# Editing a minibinder against a phytoene/squalene synthase family protein

The binder covered a mostly helical surface on a phytoene/squalene synthase family protein from Alphaproteobacteria, where exposed aromatic and leucine side chains lay among many arginines and lysines.

Target sequence: MSADYCHVLVRQGDKDRYLSTLLAPDAKRAQLLALYAFNIEIARIRETVSEAALGEIRLQWWTDAVEALYAGEKEGHPVIEALAPVITEAGLPKHALINMIEARRFDLYDDPMPSLQQLEGYLGETSSMLIQLSAMILDKNRAQRLGDISGLAGVAMGITGLLRSLPLQRKRGQCYVPAEMLVRHGLTPAHLLSGRDPEAIAKVLAELRAHAQTRLGEARALTGVLTPEVIPAYLPASLTELYLKRLARLGAGALTEIAEIAQWRRQWALYRRARSQTL

Starting 91-residue binder: MRELLKRALRKLLREAEREDDEDVREAFREAFERILEYLEEHPDDDDEDEEFDEFLDDLEDKLKELFPDGYYEADERGYESGFFLEYLPRE

Predicted complex (target, then binder):
Amino acid sequence: MSADYCHVLVRQGDKDRYLSTLLAPDAKRAQLLALYAFNIEIARIRETVSEAALGEIRLQWWTDAVEALYAGEKEGHPVIEALAPVITEAGLPKHALINMIEARRFDLYDDPMPSLQQLEGYLGETSSMLIQLSAMILDKNRAQRLGDISGLAGVAMGITGLLRSLPLQRKRGQCYVPAEMLVRHGLTPAHLLSGRDPEAIAKVLAELRAHAQTRLGEARALTGVLTPEVIPAYLPASLTELYLKRLARLGAGALTEIAEIAQWRRQWALYRRARSQTL
Amino acid sequence: MRELLKRALRKLLREAEREDDEDVREAFREAFERILEYLEEHPDDDDEDEEFDEFLDDLEDKLKELFPDGYYEADERGYESGFFLEYLPRE
């Protein structure tokens, strides 16, 4: 029941991570799906509420639910119930889950992301933390040495995911492209949201794509620290280069068109990386 | 690896025959058969062949062009009963 809920939620809501669990050990799949379902639940709060105050109530509910979970009270939500054995078996720290929830407060408001450094901090607490916690599920002891590669891979994947969702961000009035990068190209967040000056926008998006590529290259330089057991935690990030190629083809068109990759293509890419034991 | 991919693709072709929309069925049949033909014509290539990756990119683009509405939904629907990753060795 709780495991079925998480399975369905991740299969429908985060197909790339779902597919990566098919390449994980059978004994770990349900645990990964519980964690990924948790991420989906907190990530989608902005789109399920009509105003920020309601989003704050939802975030507080999750914070309280996680606090109760670590106090031994697992009832109230199928994701919390599914996480109960996971936090013990993998040794997941409470503050990691709380910090992921807290980072999502940024999503509730329309304030633009101020800087690349703050964007990386946001992604560090969301995208990178999810990868690190996944590694802990797969191999608790090895994961102690994987913070740097998880950080880098999560930033690369997270920037790419934000670029892929630009059309949705614009509909919500949100700007995750750093305002300081926009200013260097003579733009404001309002210009990005309106699509005004597509040539300047294309240059800012190219700069952000290049940064994601740099972080991916840095993560790949650390691939030697990975063992076969933890590889499935990094497989979702291995799709980053394919998505970056699609985004590069779109240029400023990424403001209106979502860069998609066919399901069969993603499955092949994930399988190749799992076989090669590389990110 | 190539033989495992061929086996998975043949499984996918069988699943695609269950698609209700005849145009979608034909598109997936053509796509997977062309991949199989490519693999048979290039038996000496290894799995990290950049030429094969470029072929896959071009094929995906052609399929999107031929089926601009619903391509990704149909592709997704072809995996409702399972994924080819479930038939490939993990070790």

Nothing was measured in a lab: the structures and the effects of edits were all computed. Each round edited the parent sequence, the best binder up to that point, and was compared with it.

## Round 1: D53Y and F83D

Binder D53, in helix 3, formed a salt bridge with target R272, while F83, in helix 5, rested against target R11, Y18, L19 and Q267. With D53Y and F83D together, predicted affinity decreased, and the pair was dropped. The variant could not be placed reliably. Losing the charge pair or putting a carboxylate against a partly nonpolar patch could each have been responsible.

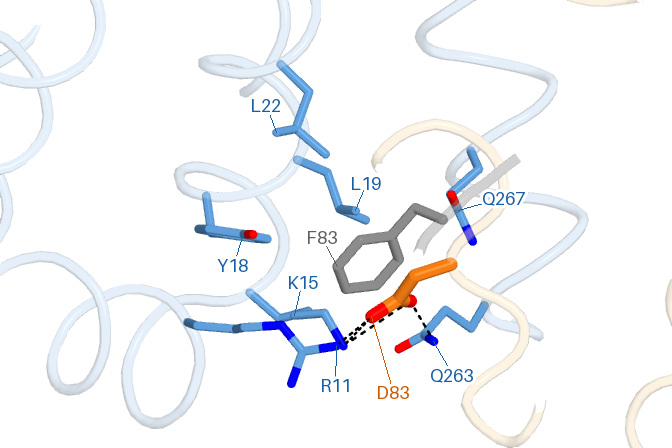
F83D near target R11, Y18, L19 and Q267, with the old side chain gray, the new one orange and target residues blue. Dashes in these pictures mark polar contacts in a single prediction; some don't hold up in repeat predictions, and the text doesn't count them.

## Round 2: F84N

Binder F84, in helix 5, lay against target W264, Q267 and W268, with its backbone hydrogen-bonded to Q267. F84N came out behind in the prediction and gave no trustworthy pose. A small polar amide was probably a poor cover for two tryptophans, and F84 stayed.

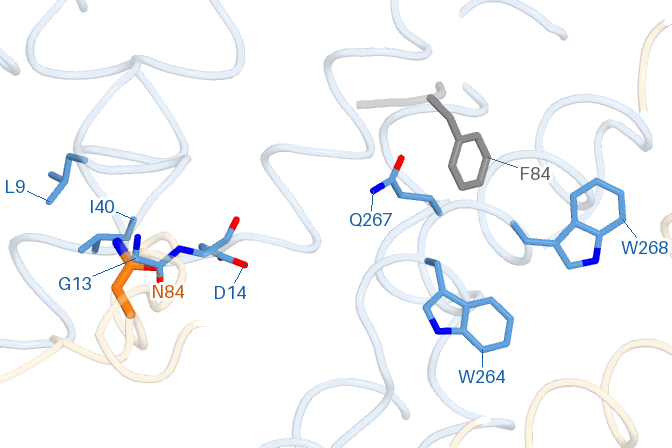
F84N laid onto the earlier pose, near target W264, Q267 and W268.

## Round 3: L56R

The edit L56R replaced a helix 3 leucine that touched target W264 and R265. Predicted affinity fell, so the leucine was retained. The binder's placement became uncertain, plausibly because a positive charge now faced R265 where a nonpolar contact had been.

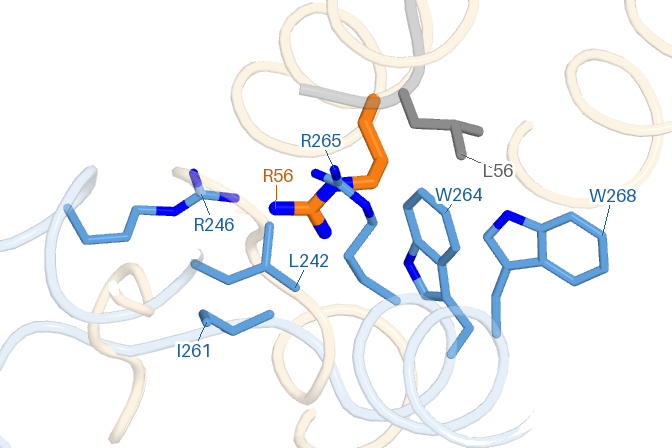
L56R laid onto the earlier pose, near target R246, W264 and R265.

## Round 4: L88K

Binder L88, in helix 5, leaned on target Y271. L88K left predicted affinity about level and was not adopted. The lysine found no stable partner and the binder shifted: its M1 lost contact, while its L39 and L63 reached target W268 and W264, respectively. These new contacts may have offset the losses.

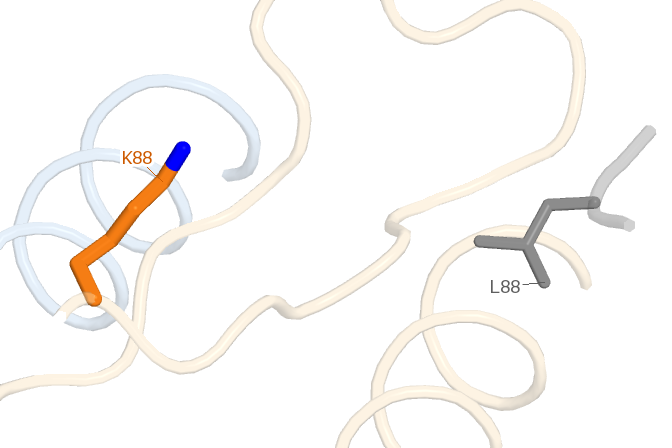
L88K with the old binder laid onto the new pose, and no target residue near enough to draw.

## Round 5: Y72K and Y79V

In helix 4, binder Y72 touched target E260 and A262 and hydrogen-bonded to the E260 backbone, while Y79 sat against target Q263 and W264. Y72K with Y79V made little difference to the prediction, and the parent sequence stood. K72 made no lasting contact, and V79 touched target K15 and Q263. Neither ring seemed essential at this stage.

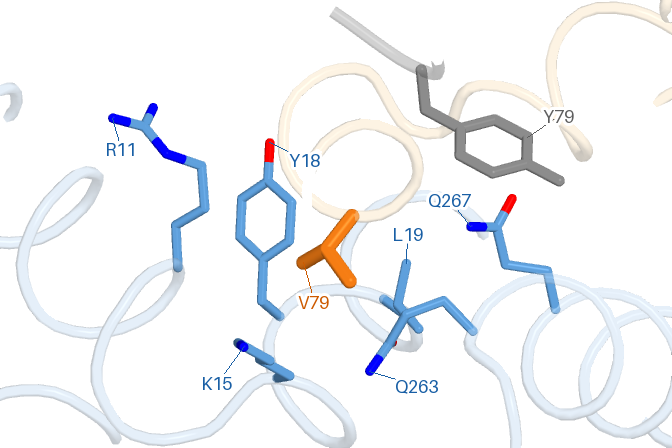
Y79V with the old binder laid onto the new pose, near target K15 and Q263.

## Round 6: L56K

L56K returned to the helix 3 leucine lying against target W264 and R265. It came out behind the parent sequence in the prediction and was discarded. As with arginine, no dependable pose emerged, suggesting that this spot favored a nonpolar side chain over a cation.

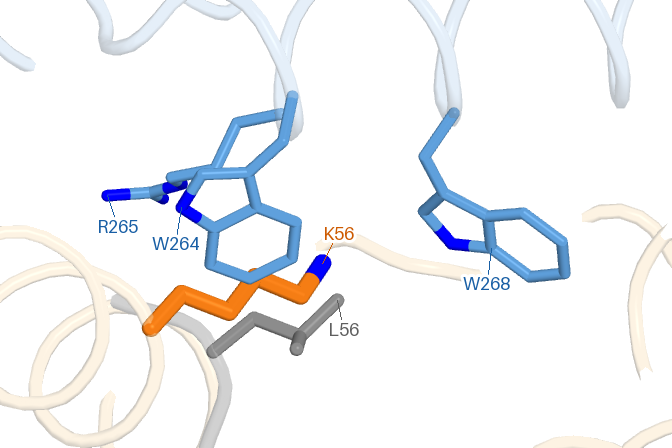
L56K beside target W264, R265 and W268.

## Round 7: F32I and L85N

Binder F32, in helix 2, touched target W264. L85, in helix 5, nestled among target L19, L22, L23, Q267 and Y271, with a backbone hydrogen bond to Q267. F32I with L85N probably decreased predicted affinity, and neither was kept. The pose was unresolved. Asparagine seemed ill suited to a leucine-rich patch, but its effect could not be separated from that of F32I.

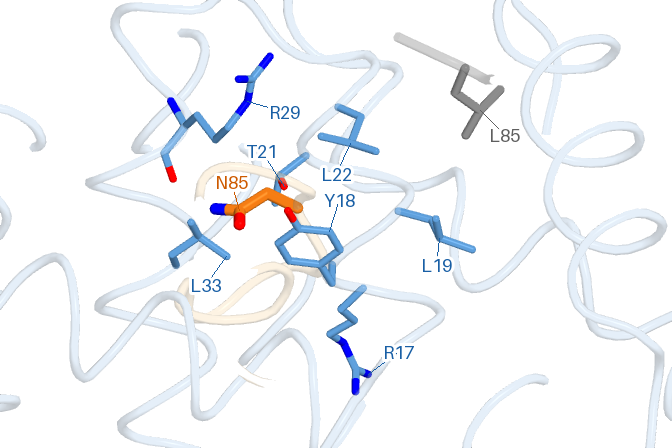
L85N laid onto the earlier pose, near target Y18, L19 and L22.

## Round 8: G78I

Binder G78, in helix 4, had no persistent contact with the target. G78I brought a large increase in predicted affinity and entered the parent sequence. The isoleucine lay against target Q263 and W264, likely filling space that glycine left empty; replacing glycine may also have steadied the helix. Elsewhere, binder D53 traded target R272 for K245 and R265, and binder E54 paired with target R249.

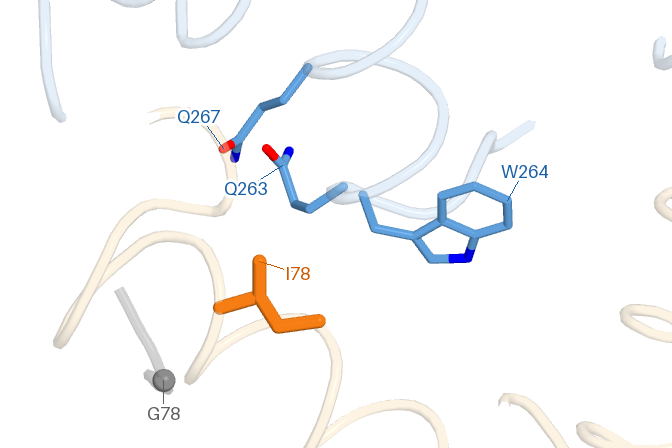
G78I beside target Q263, W264 and Q267.

## Round 9: L85Y

Binder L85 now touched target L22, L23, Q267 and Y271, still hydrogen-bonding to Q267 through its backbone. L85Y came out far behind in the prediction and was rejected. The tyrosine held no consistent contact, and the new salt bridges of binder D53 and E54 disappeared. The site probably suited leucine's size and shape better than a long, rigid ring.

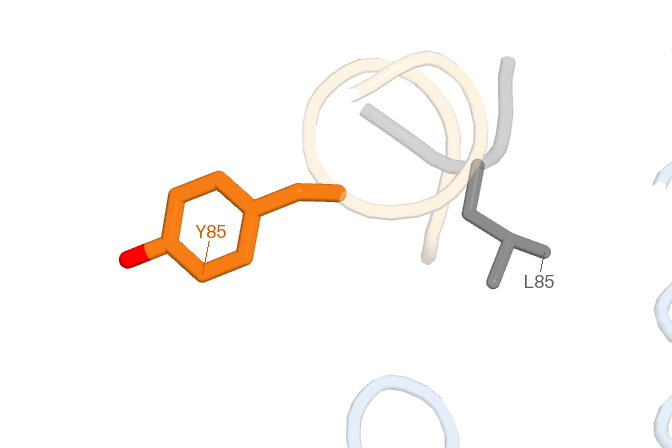
L85Y with the old binder laid onto the new pose, and no target residue near enough to draw.

## Round 10: F84L

F84L changed the helix 5 ring that contacted target W264, Q267 and W268. Predicted affinity was essentially unchanged, so F84 remained. Leucine reached the same residues, though without the backbone hydrogen bond to Q267. Taken with F84N, this suggested that nonpolar bulk mattered here more than aromaticity.

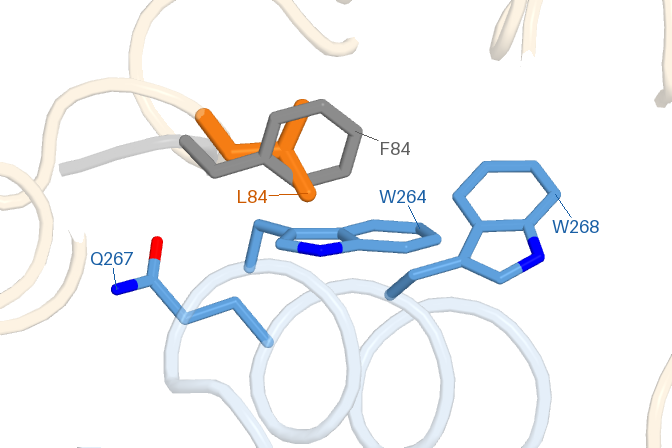
F84L beside target W264, Q267 and W268.

## Round 11: D57F

Binder D57, in helix 3, formed salt bridges with target R246 and R265, hydrogen-bonded to R246 through its backbone and touched R249. With D57F, predicted affinity increased, and the edit was carried forward. The ring lay against target K245, R246, R249, I261 and R265, while binder E60 regained a salt bridge to R246. Arginine and lysine have long hydrocarbon stems, and covering them probably outweighed the lost charge pairs.

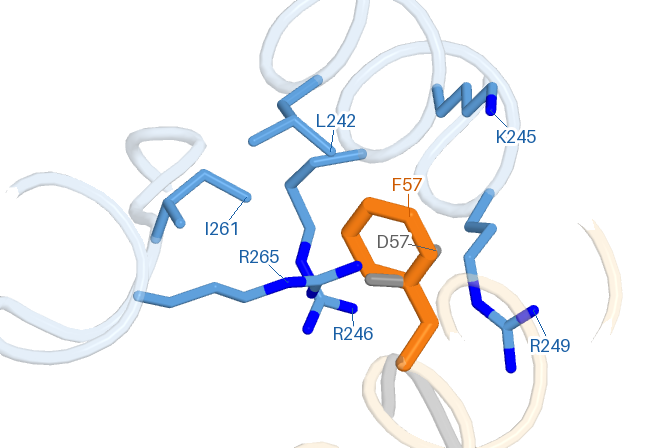
D57F among target K245, R246, R249, I261 and R265.

## Round 12: D61S and P89K

Binder D61, in helix 3, paired with target R246 and R249, and the backbone of P89, in helix 5, hydrogen-bonded to target Y271. D61S with P89K came out ahead in the prediction, and both joined the parent sequence.

S61 had no regular partner. K89 hydrogen-bonded to the backbone of target L22 and touched L23, despite the like charge of R29 nearby. Binder L4 and D47 also gained contacts with target W268, and binder D46 with target R272. This resettling may have helped, but neither edit could be credited alone.

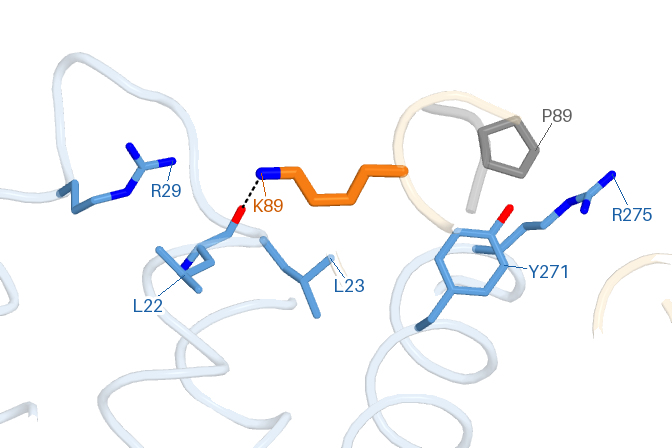
P89K near target L22, L23, R29 and Y271.

## Round 13: D46Q

The binder's loop residue D46 made a salt bridge with target R272. D46Q had no clear effect on predicted affinity and was set aside. Glutamine did not maintain the contact, but the neighboring binder residues D47 and E48 also paired with R272 in the parent sequence, perhaps making D46 redundant.

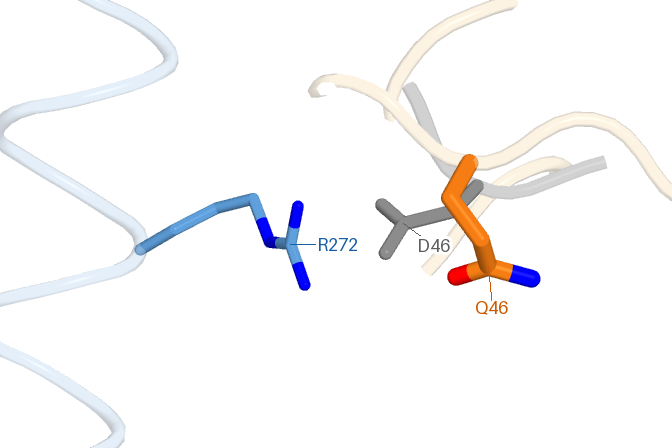
D46Q near target R272.

## Round 14: E76I and Y79E

In helix 4, binder E76 paired with target K15. Y79 by now spread across target R11, K15, Y18, L19 and Q263 and hydrogen-bonded to the R11 backbone. E76I with Y79E sharply decreased predicted affinity, and the pair was abandoned.

I76 did not engage the target, and E79 touched only Q263. Round 5 had tolerated losing both the ring and the K15 salt bridge, so the ring may have mattered more in its later position, or the incoming residues may have fitted poorly. The two edits were not tested separately.

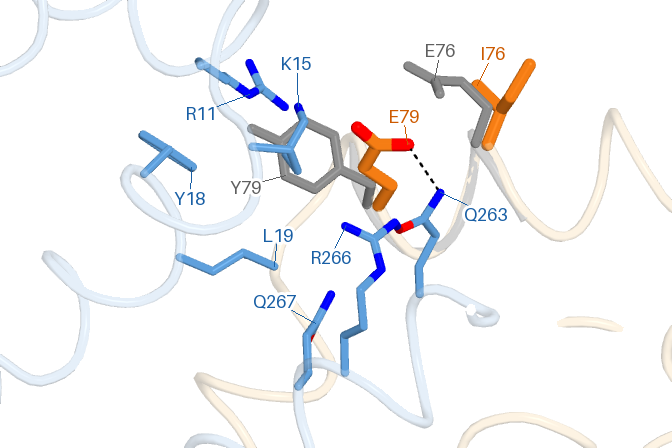
Y79E and E76I near target R11, K15, Y18, L19 and Q263.

## Round 15: E60D

E60D shortened a helix 3 side chain that formed a salt bridge with target R246. The variant drew level in the prediction, and E60 stayed. Aspartate preserved that bridge, although binder D53 lost its own to R246. Either acid apparently had enough reach.

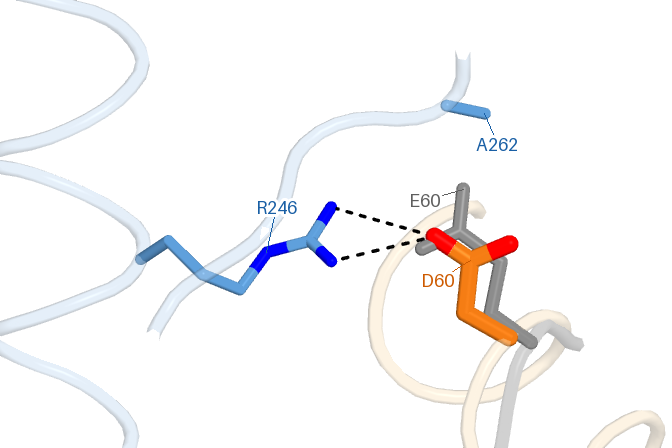
E60D near target R246 and A262.

## Round 16: E54N and L88Y

Binder E54, in helix 3, touched target R249. L88 lay against target W268 and Y271, with a backbone hydrogen bond to Y271. Predicted affinity decreased with E54N and L88Y, leaving the parent sequence in place. N54 hydrogen-bonded to R249, and Y88 kept both aromatic neighbors but lost the backbone bond. Removing an acid near the arginines may have hurt, though the contacts did not clearly explain the result.

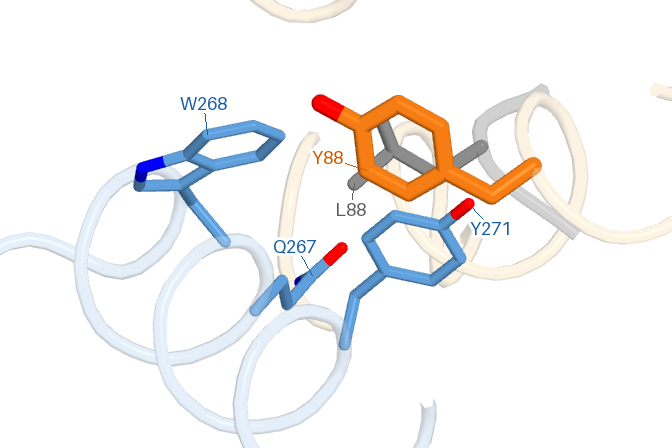
L88Y beside target Q267, W268 and Y271.

## What the predictions favor on this target

The best design came from round 12 and carried D57F, D61S, G78I and P89K. It came out far ahead of the start in the prediction, with a confidently modelled interface.

Final sequence: MRELLKRALRKLLREAEREDDEDVREAFREAFERILEYLEEHPDDDDEDEEFDEFLFDLESKLKELFPDGYYEADERIYESGFFLEYLKRE

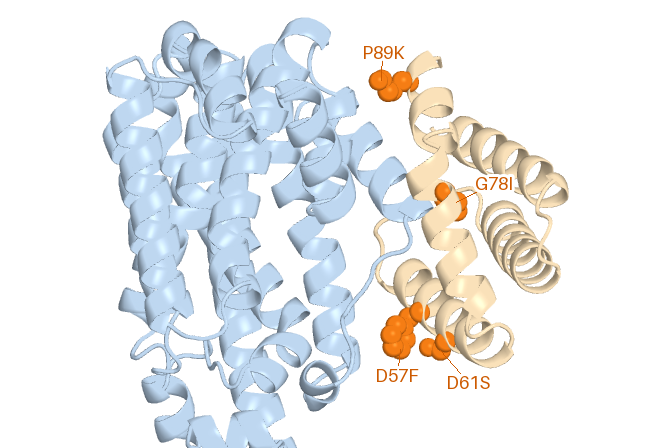
The final complex, with the target pale blue, the binder pale orange and the side chains changed from the start as orange spheres.

The predictions favored nonpolar cover around target W264 and W268: leucine at binder position 56, phenylalanine or leucine at 84, and isoleucine at 78, next to target Q263. Binder position 85 did best with leucine against target L22 and L23. In the final pose, binder Y79 covered the patch around target Y18 and L19, though its individual value was unsettled.

At target R246 and R249, the predictions preferred phenylalanine to aspartate at binder position 57, with acids alongside and either glutamate or aspartate at 60. Serine at 61 and lysine at 89 were supported only as a pair, and the salt bridge from binder position 46 appeared dispensable.

The predictions argued against arginine or lysine at binder position 56, asparagine at 84, tyrosine at 85 and, most strongly among the paired edits, E76I with Y79E. Overall, they favored well-fitted hydrophobic side chains over added salt bridges, even on this strongly basic surface.